Biochemist: What surface does this 84-residue minibinder cover on its target, the MIP18 family-like domain-containing protein from a Spirochaetales bacterium?

The target sequence is: MTEEMKRKIDSVLERVKDPETFRSVAELGLVGKVSYSEKEKKLLVVLDIEEPRHPCFVCGVVTATIRRSLMRDLKAEFEKEFPALTVEVV

The starting binder is: NEDEEENGGAKVRNLRPGGRKQRLKRKLLFALMRIKYFKRLLRKVKRMAGEDDKRAKRLIKEIRAAIRRYKRRARRLRRLIAAN

Co-folded model of the target and the binder:
Amino acid sequence: MTEEMKRKIDSVLERVKDPETFRSVAELGLVGKVSYSEKEKKLLVVLDIEEPRHPCFVCGVVTATIRRSLMRDLKAEFEKEFPALTVEVV
Amino acid sequence: NEDEEENGGAKVRNLRPGGRKQRLKRKLLFALMRIKYFKRLLRKVKRMAGEDDKRAKRLIKEIRAAIRRYKRRARRLRRLIAAN
């Protein structure tokens, strides 16, 4: 993974914000790893969002909403930085 | 910065640097911010609810439960951080 690619990844992680707290995904540690496959031309972004065991209904609704928002925003921002790559957020 | 691994021809960047203690501190921060969020939400629901609003009362109960669960998580995380 090139140094330029690492800087682009860091830039995305610093500007994508958690919608409820307005803190970056980098600050809150909400992305666990980023995997790049040159062969597949694919960038895989793996989320790390903390959930309590057996969350209540409201906990689950808020977590799902935040997850959906982050997946959308991360995919969009990574696609802007890497237009030749297929971006998947899980 | 983060460690880079090669795994089956893919290059992987692990974004959980600083070992276990630093990961636990980030999880604690997230739990604390969730508690603050739910406390703000609780105040909003209470202000908007009519006195005999059964749906609002159920939502208030659920938000209070969420706050309790994240408070328990935060206490557990503090203990784990202190042990490391």

Structural biologist: The binder's second strand pairs with the target's strand around G32 to Y36. Its first helix lies across target L28, L30, V62 and I66, while its second meets the loop from E50 to C56 and the neighbouring V58. All the structures and binding effects here come from a prediction model, not from laboratory measurement.

Biochemist: What is the net effect of E2→K, in the binder's opening loop?

Structural biologist: No net effect on binding is predicted. E2 sits near the like-charged target D10, and lysine removes that pairing but finds no lasting partner. Binder I63 gains contact with target V58, yet the starting design remains the current lead.

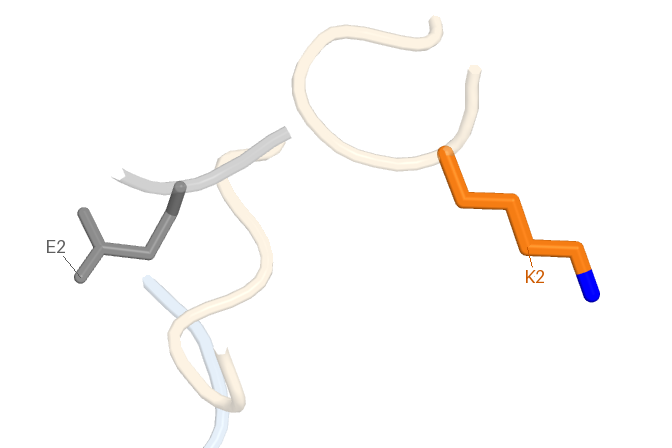
E2→K with the old binder laid onto the new pose, old side chain gray and new orange; target residues, blue in close-ups, are too distant to be drawn. The close-ups each come from a single predicted structure, whose polar contacts are dashed; the text follows the consensus of the predictions, so the two can differ.

Biochemist: How does F30→Q, in the first helix, affect the favourability of binding?

Structural biologist: It goes up greatly in the prediction. Phenylalanine rests against target L30 and I49. Glutamine keeps the L30 contact and hydrogen-bonds to the backbone of target L28, G29, D48 and E50. Its amide can both donate and accept hydrogen bonds, so it probably satisfies polar groups that a ring only covers. This variant becomes the current lead.

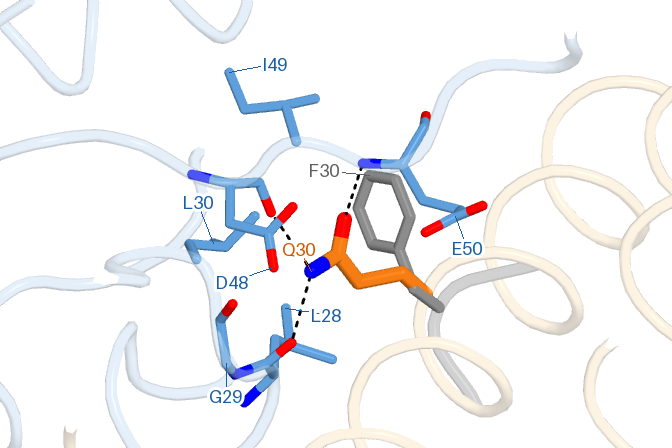
F30→Q with target L28, G29, L30, D48, I49 and E50.

Biochemist: Does A10→V, in the second strand, make it bind better?

Structural biologist: No, it is predicted to bind worse. Alanine touches target K39, whereas valine only grazes Y36 and S37. The strand pairing also slips, with binder K11 replacing R13 as the backbone partner of target Y36. The branched side chain may suit the lead's arrangement less well.

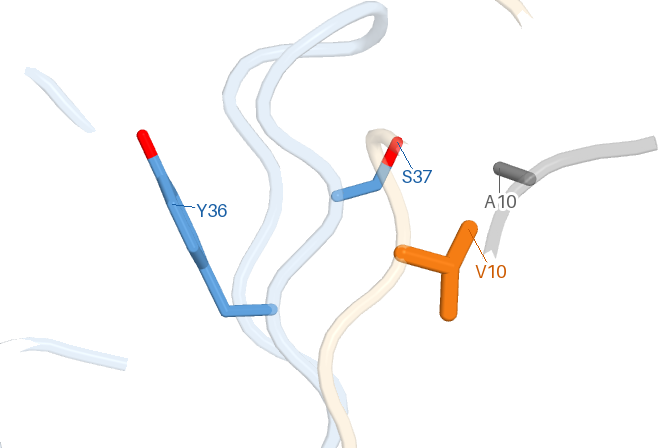
A10→V near target Y36 and S37, with the old binder laid onto the new pose.

Biochemist: Does L59→I, in the second helix, bring stronger binding than the current lead's?

Structural biologist: No, modelled binding weakens. Leucine just brushes target V58, and isoleucine makes no persistent contact. So faint a contact explains little, though isoleucine's branching next to the backbone generally suits helices less well.

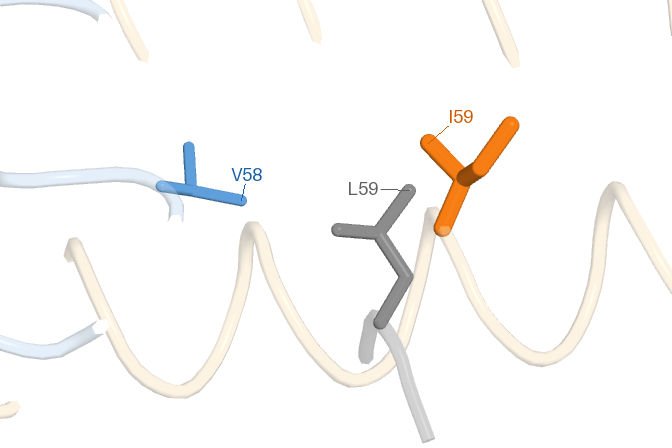
L59→I beside target V58.

Biochemist: What is the net effect of R69→M, further along that helix?

Structural biologist: A large predicted loss in binding. Arginine lies against target P52 and C56 and hydrogen-bonds to the H54 backbone. Methionine touches P52 and C59 but cannot donate that bond, which suggests this loop wants a polar partner.

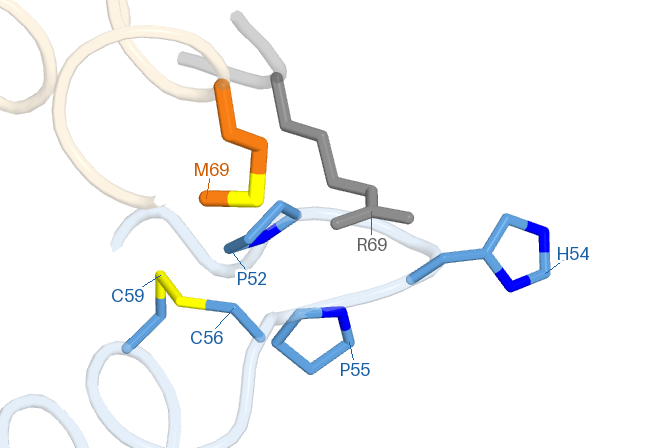
R69→M with target P52, H54, P55, C56 and C59.

Biochemist: How is favourability affected by E62→L, also in the second helix?

Structural biologist: The computed favourability goes down. Both side chains meet target V58, so the more hydrophobic leucine adds no partner, and the binder settles into a different position. Its branched shape may fit poorly, but the contacts don't establish a cause.

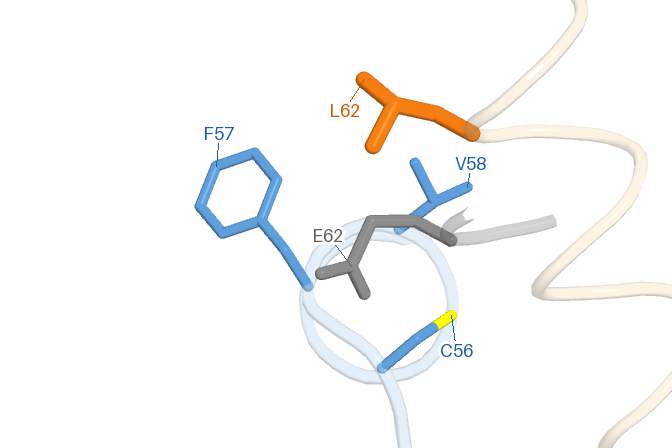
E62→L with target C56, F57 and V58.

Biochemist: Does L29→F, in the first helix, improve binding?

Structural biologist: No, predicted binding is far worse. Leucine contacts target L28, while phenylalanine reaches R23 and E27 as well. Touching more need not mean fitting better: the rigid ring may crowd this spot, right beside the hydrogen bonds of binder Q30.

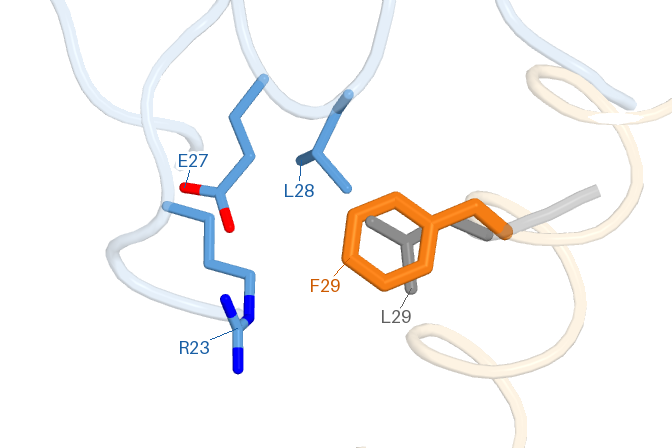
L29→F with target R23, E27 and L28.

Biochemist: Back at binder position 62, does E62→M give stronger binding?

Structural biologist: No, predicted binding about matches the current lead's, which stays. Methionine keeps the contact with target V58 and adds F57. The negative charge therefore seems dispensable, and an unbranched, flexible chain may be accommodated more easily than leucine.

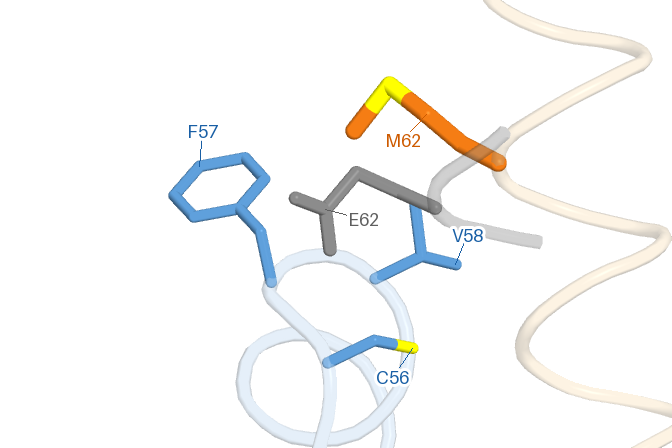
E62→M with target C56, F57 and V58.

Biochemist: What does F38→Y, in the first helix, do overall?

Structural biologist: The model gives a net loss in binding. Either ring sits against target V58 and V62. Tyrosine's hydroxyl gains no hydrogen bond to the target, so the cost may come from placing a polar group against a hydrophobic patch.

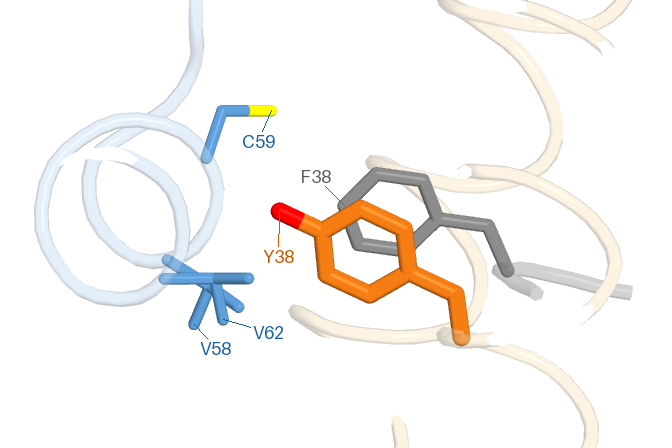
F38→Y with target V58, C59 and V62.

Biochemist: How does favourability respond to E2→P, back in the opening loop?

Structural biologist: It is predicted to fall. In the current lead, E2 forms a salt bridge with target K6 and hydrogen-bonds to the M1 backbone, and proline does neither. But lysine also lacked contacts and was tolerated in the starting design, so proline's backbone restriction may matter too.

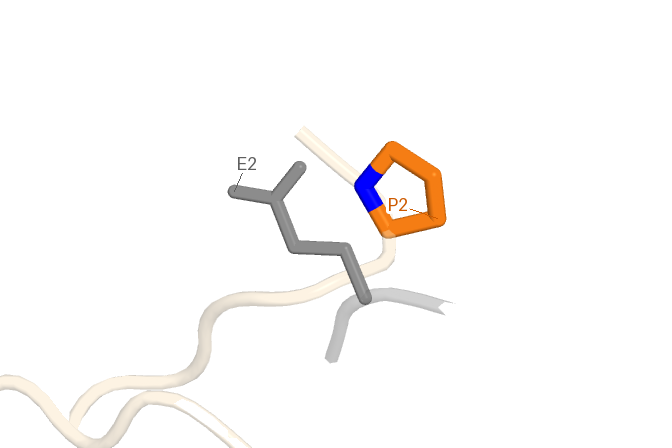
E2→P with the old binder laid onto the new pose and no target residue near enough to draw.

Biochemist: Does the second-helix mutation R69→Q make it bind better?

Structural biologist: No, it binds worse in the model, though the drop is smaller than with methionine. Glutamine keeps the P52 contact and the H54 backbone bond on the target, adding contact with P55 and a bond to the C56 backbone. Hydrogen bonding seems to help, but arginine's length or charge apparently matters as well.

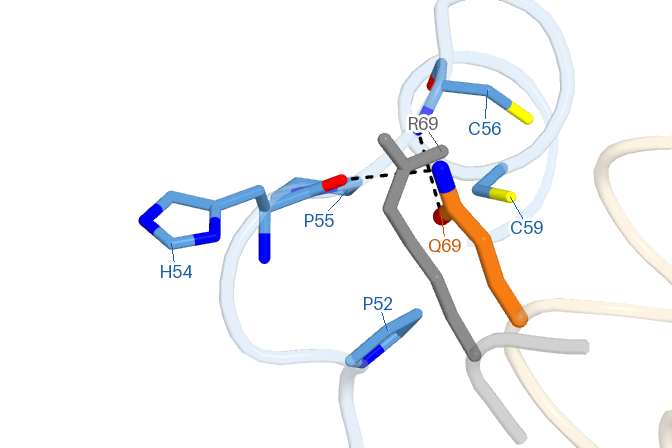
R69→Q with target P52, H54, P55, C56 and C59.

Biochemist: Does A66→V, a helical turn away, strengthen binding?

Structural biologist: No, binding is expected to weaken. Alanine lightly touches target C56, V58 and C59, while valine presses against H54 and C59. There may be room for little more than a methyl group, and valine is also a poorer helix former.

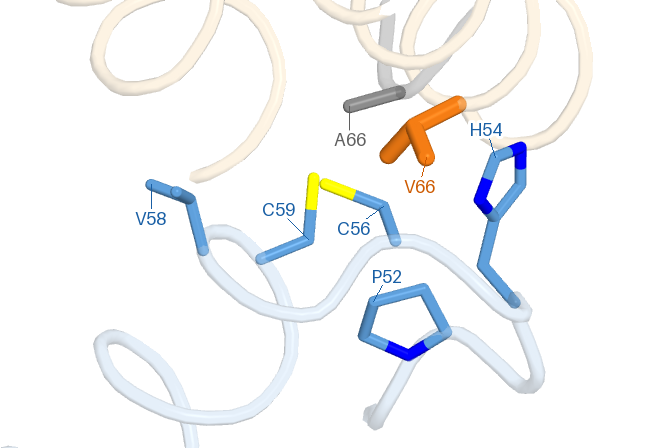
A66→V with target P52, H54, C56, V58 and C59.

Biochemist: What is the net effect of Q30→V, in the first helix?

Structural biologist: A large loss in predicted binding. Valine only skims target L28 and L30, glutamine's hydrogen bonds to the target backbone vanish, and the binder moves. With both a large and a small hydrophobic residue faring badly here, those bonds look like the important feature.

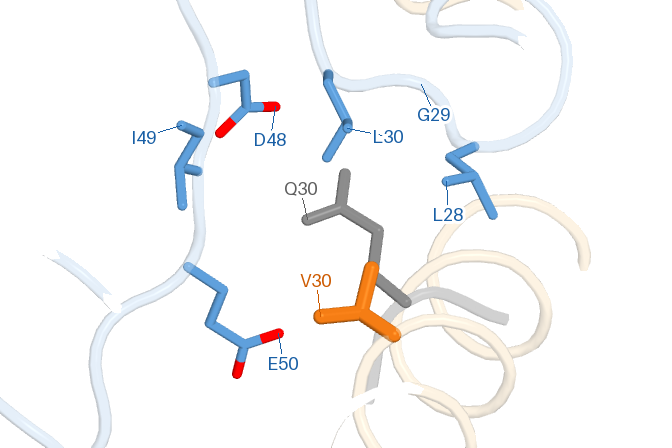
Q30→V with target L28, G29, L30, D48, I49 and E50.

Biochemist: How does V12→Y, in the second strand, affect favourability?

Structural biologist: It is essentially unaffected in the prediction. Valine has only glancing contact with target S35, Y36 and S37, while tyrosine lies against them and reaches L44. However, binder N14 loses its hydrogen bond to target S35, so gains and losses may cancel. The current lead stays.

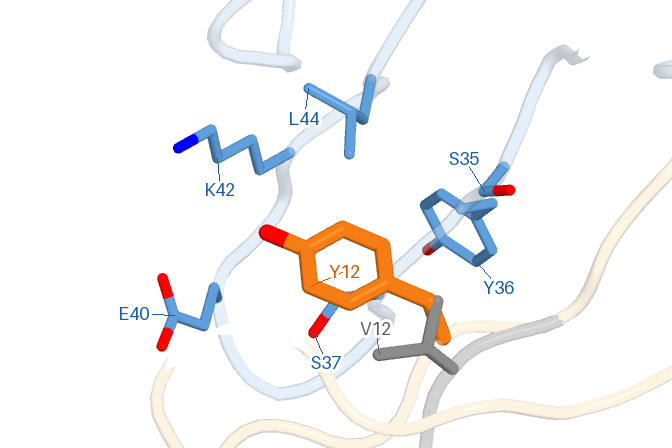
V12→Y with target S35, Y36, S37, E40, K42 and L44.

Biochemist: Does K27→A, in the first helix, make it bind better?

Structural biologist: Yes, predicted binding goes up. Lysine forms salt bridges with target D48 and E50, whereas alanine hardly reaches E50, and the binder repositions. The lost contacts don't explain the gain, though exposed salt bridges can be worth little once a flexible chain is immobilised and stripped of water. The strand pairing slips as it does with A10→V, so that slip alone doesn't decide an outcome. This variant is the new current lead.

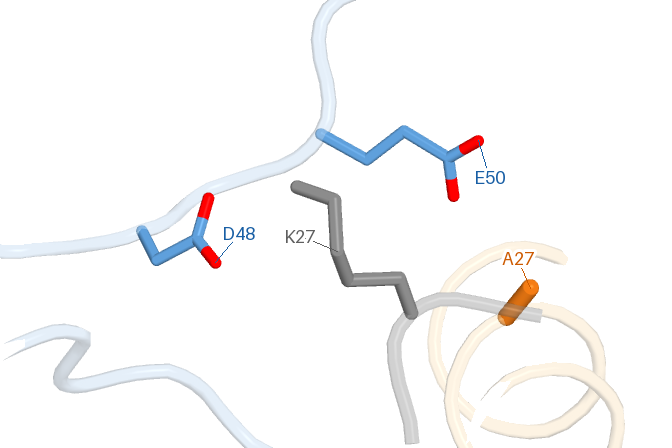
K27→A with target D48 and E50.

Biochemist: Does adding K36→A, in the same helix, bring stronger binding?

Structural biologist: Yes, stronger binding is predicted. Lysine lies against target E20 and T21 without forming a salt bridge, and alanine scarcely meets them. Meanwhile binder R26 gains a salt bridge with target D48 and hydrogen bonds to the G29 and D48 backbone. Trimming the side chain may let the helix seat better. This mutation is carried forward too.

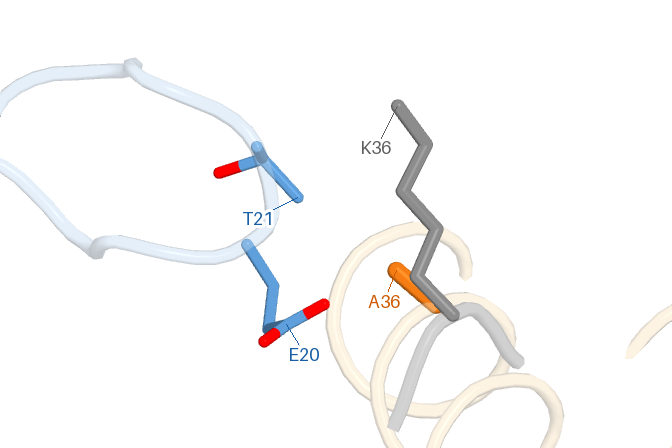
K36→A with target E20 and T21.

Biochemist: What is the net effect of M33→L, again in the first helix?

Structural biologist: No net effect is computed. Methionine nestles among target D18, T21, L28, L30 and I66, and leucine retains all but T21. Either hydrophobic chain seems to fill the site adequately, and the current lead keeps methionine.

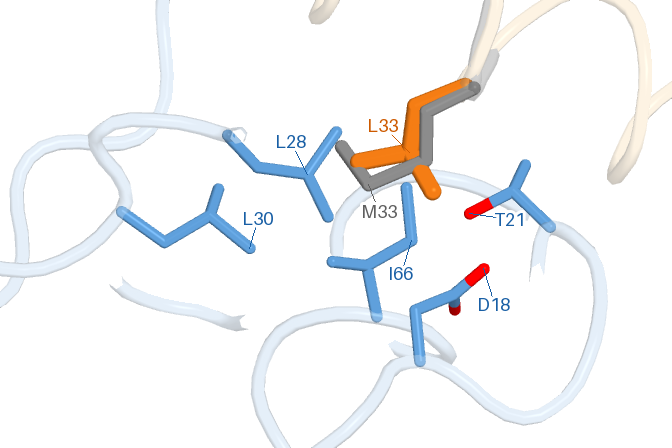
M33→L with target D18, T21, L28, L30 and I66.

Biochemist: How is favourability affected by L41→M, further along that helix?

Structural biologist: Predicted favourability stays about the same. Leucine contacts target V58, and methionine extends to V61 as well. The added contact may be offset by the cost of ordering a more flexible chain, and the mutation isn't kept.

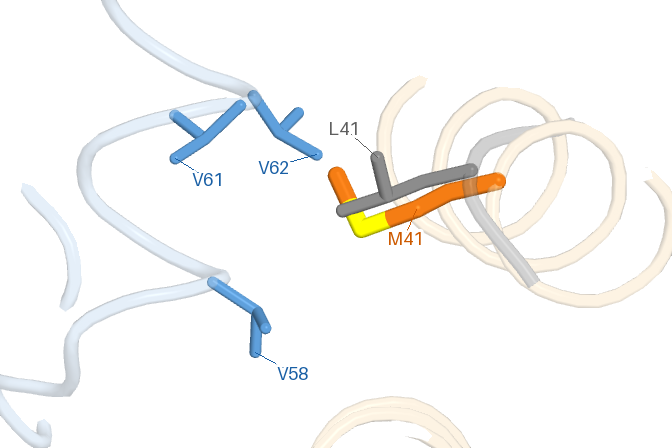
L41→M with target V58, V61 and V62.

Biochemist: Which design comes out best overall?

Structural biologist: The one combining F30→Q, K27→A and K36→A. It is predicted to bind far better than the start, and its interface is modelled with confidence.

Its sequence is: NEDEEENGGAKVRNLRPGGRKQRLKRALLQALMRIAYFKRLLRKVKRMAGEDDKRAKRLIKEIRAAIRRYKRRARRLRRLIAAN

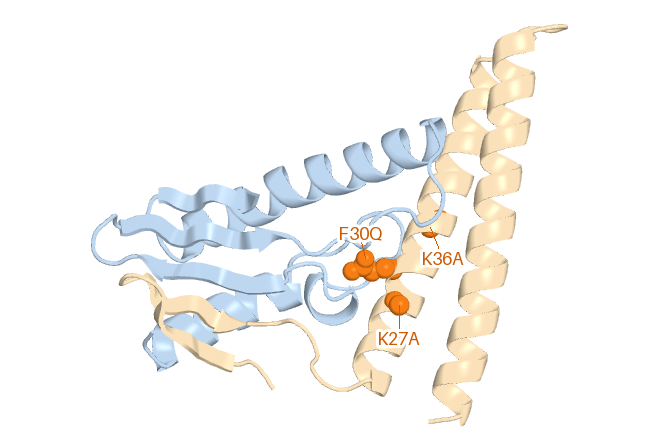
The final complex, target pale blue and binder pale orange, with side chains that differ from the start shown as orange spheres.

Biochemist: So what does this target want from a binder?

Structural biologist: The predictions favour glutamine at binder position 30, bonding to the backbone of target L28, G29, D48 and E50, and arginine at 69, beside H54. They favour hydrophobic side chains of suitable shape around these: leucine at 29, methionine or leucine at 33 against target L28, L30 and I66, and phenylalanine at 38 with leucine or methionine at 41 over the V58 patch. Alanine is preferred to lysine at 27 and 36, and to valine at 10 and 66.

The final model also pairs the binder's backbone from K11 to R16 with target G32, V34 and Y36. Binder R13 forms a salt bridge with target D10, R16 and R26 with D48, R40 with E20, and R73 with E50, while binder R34 and Y37 hydrogen-bond to target T63 and D18 respectively. Those side chains are never varied, so their individual worth is unknown.

The predictions argue against hydrophobic replacements at binder positions 30 and 69, a ring at 29, a hydroxyl on the ring at 38, proline at 2, isoleucine at 59 and leucine at 62. Above all, they favour satisfying the target's exposed backbone with side chains that fit, since extra contacts or salt bridges alone do not reliably improve modelled binding.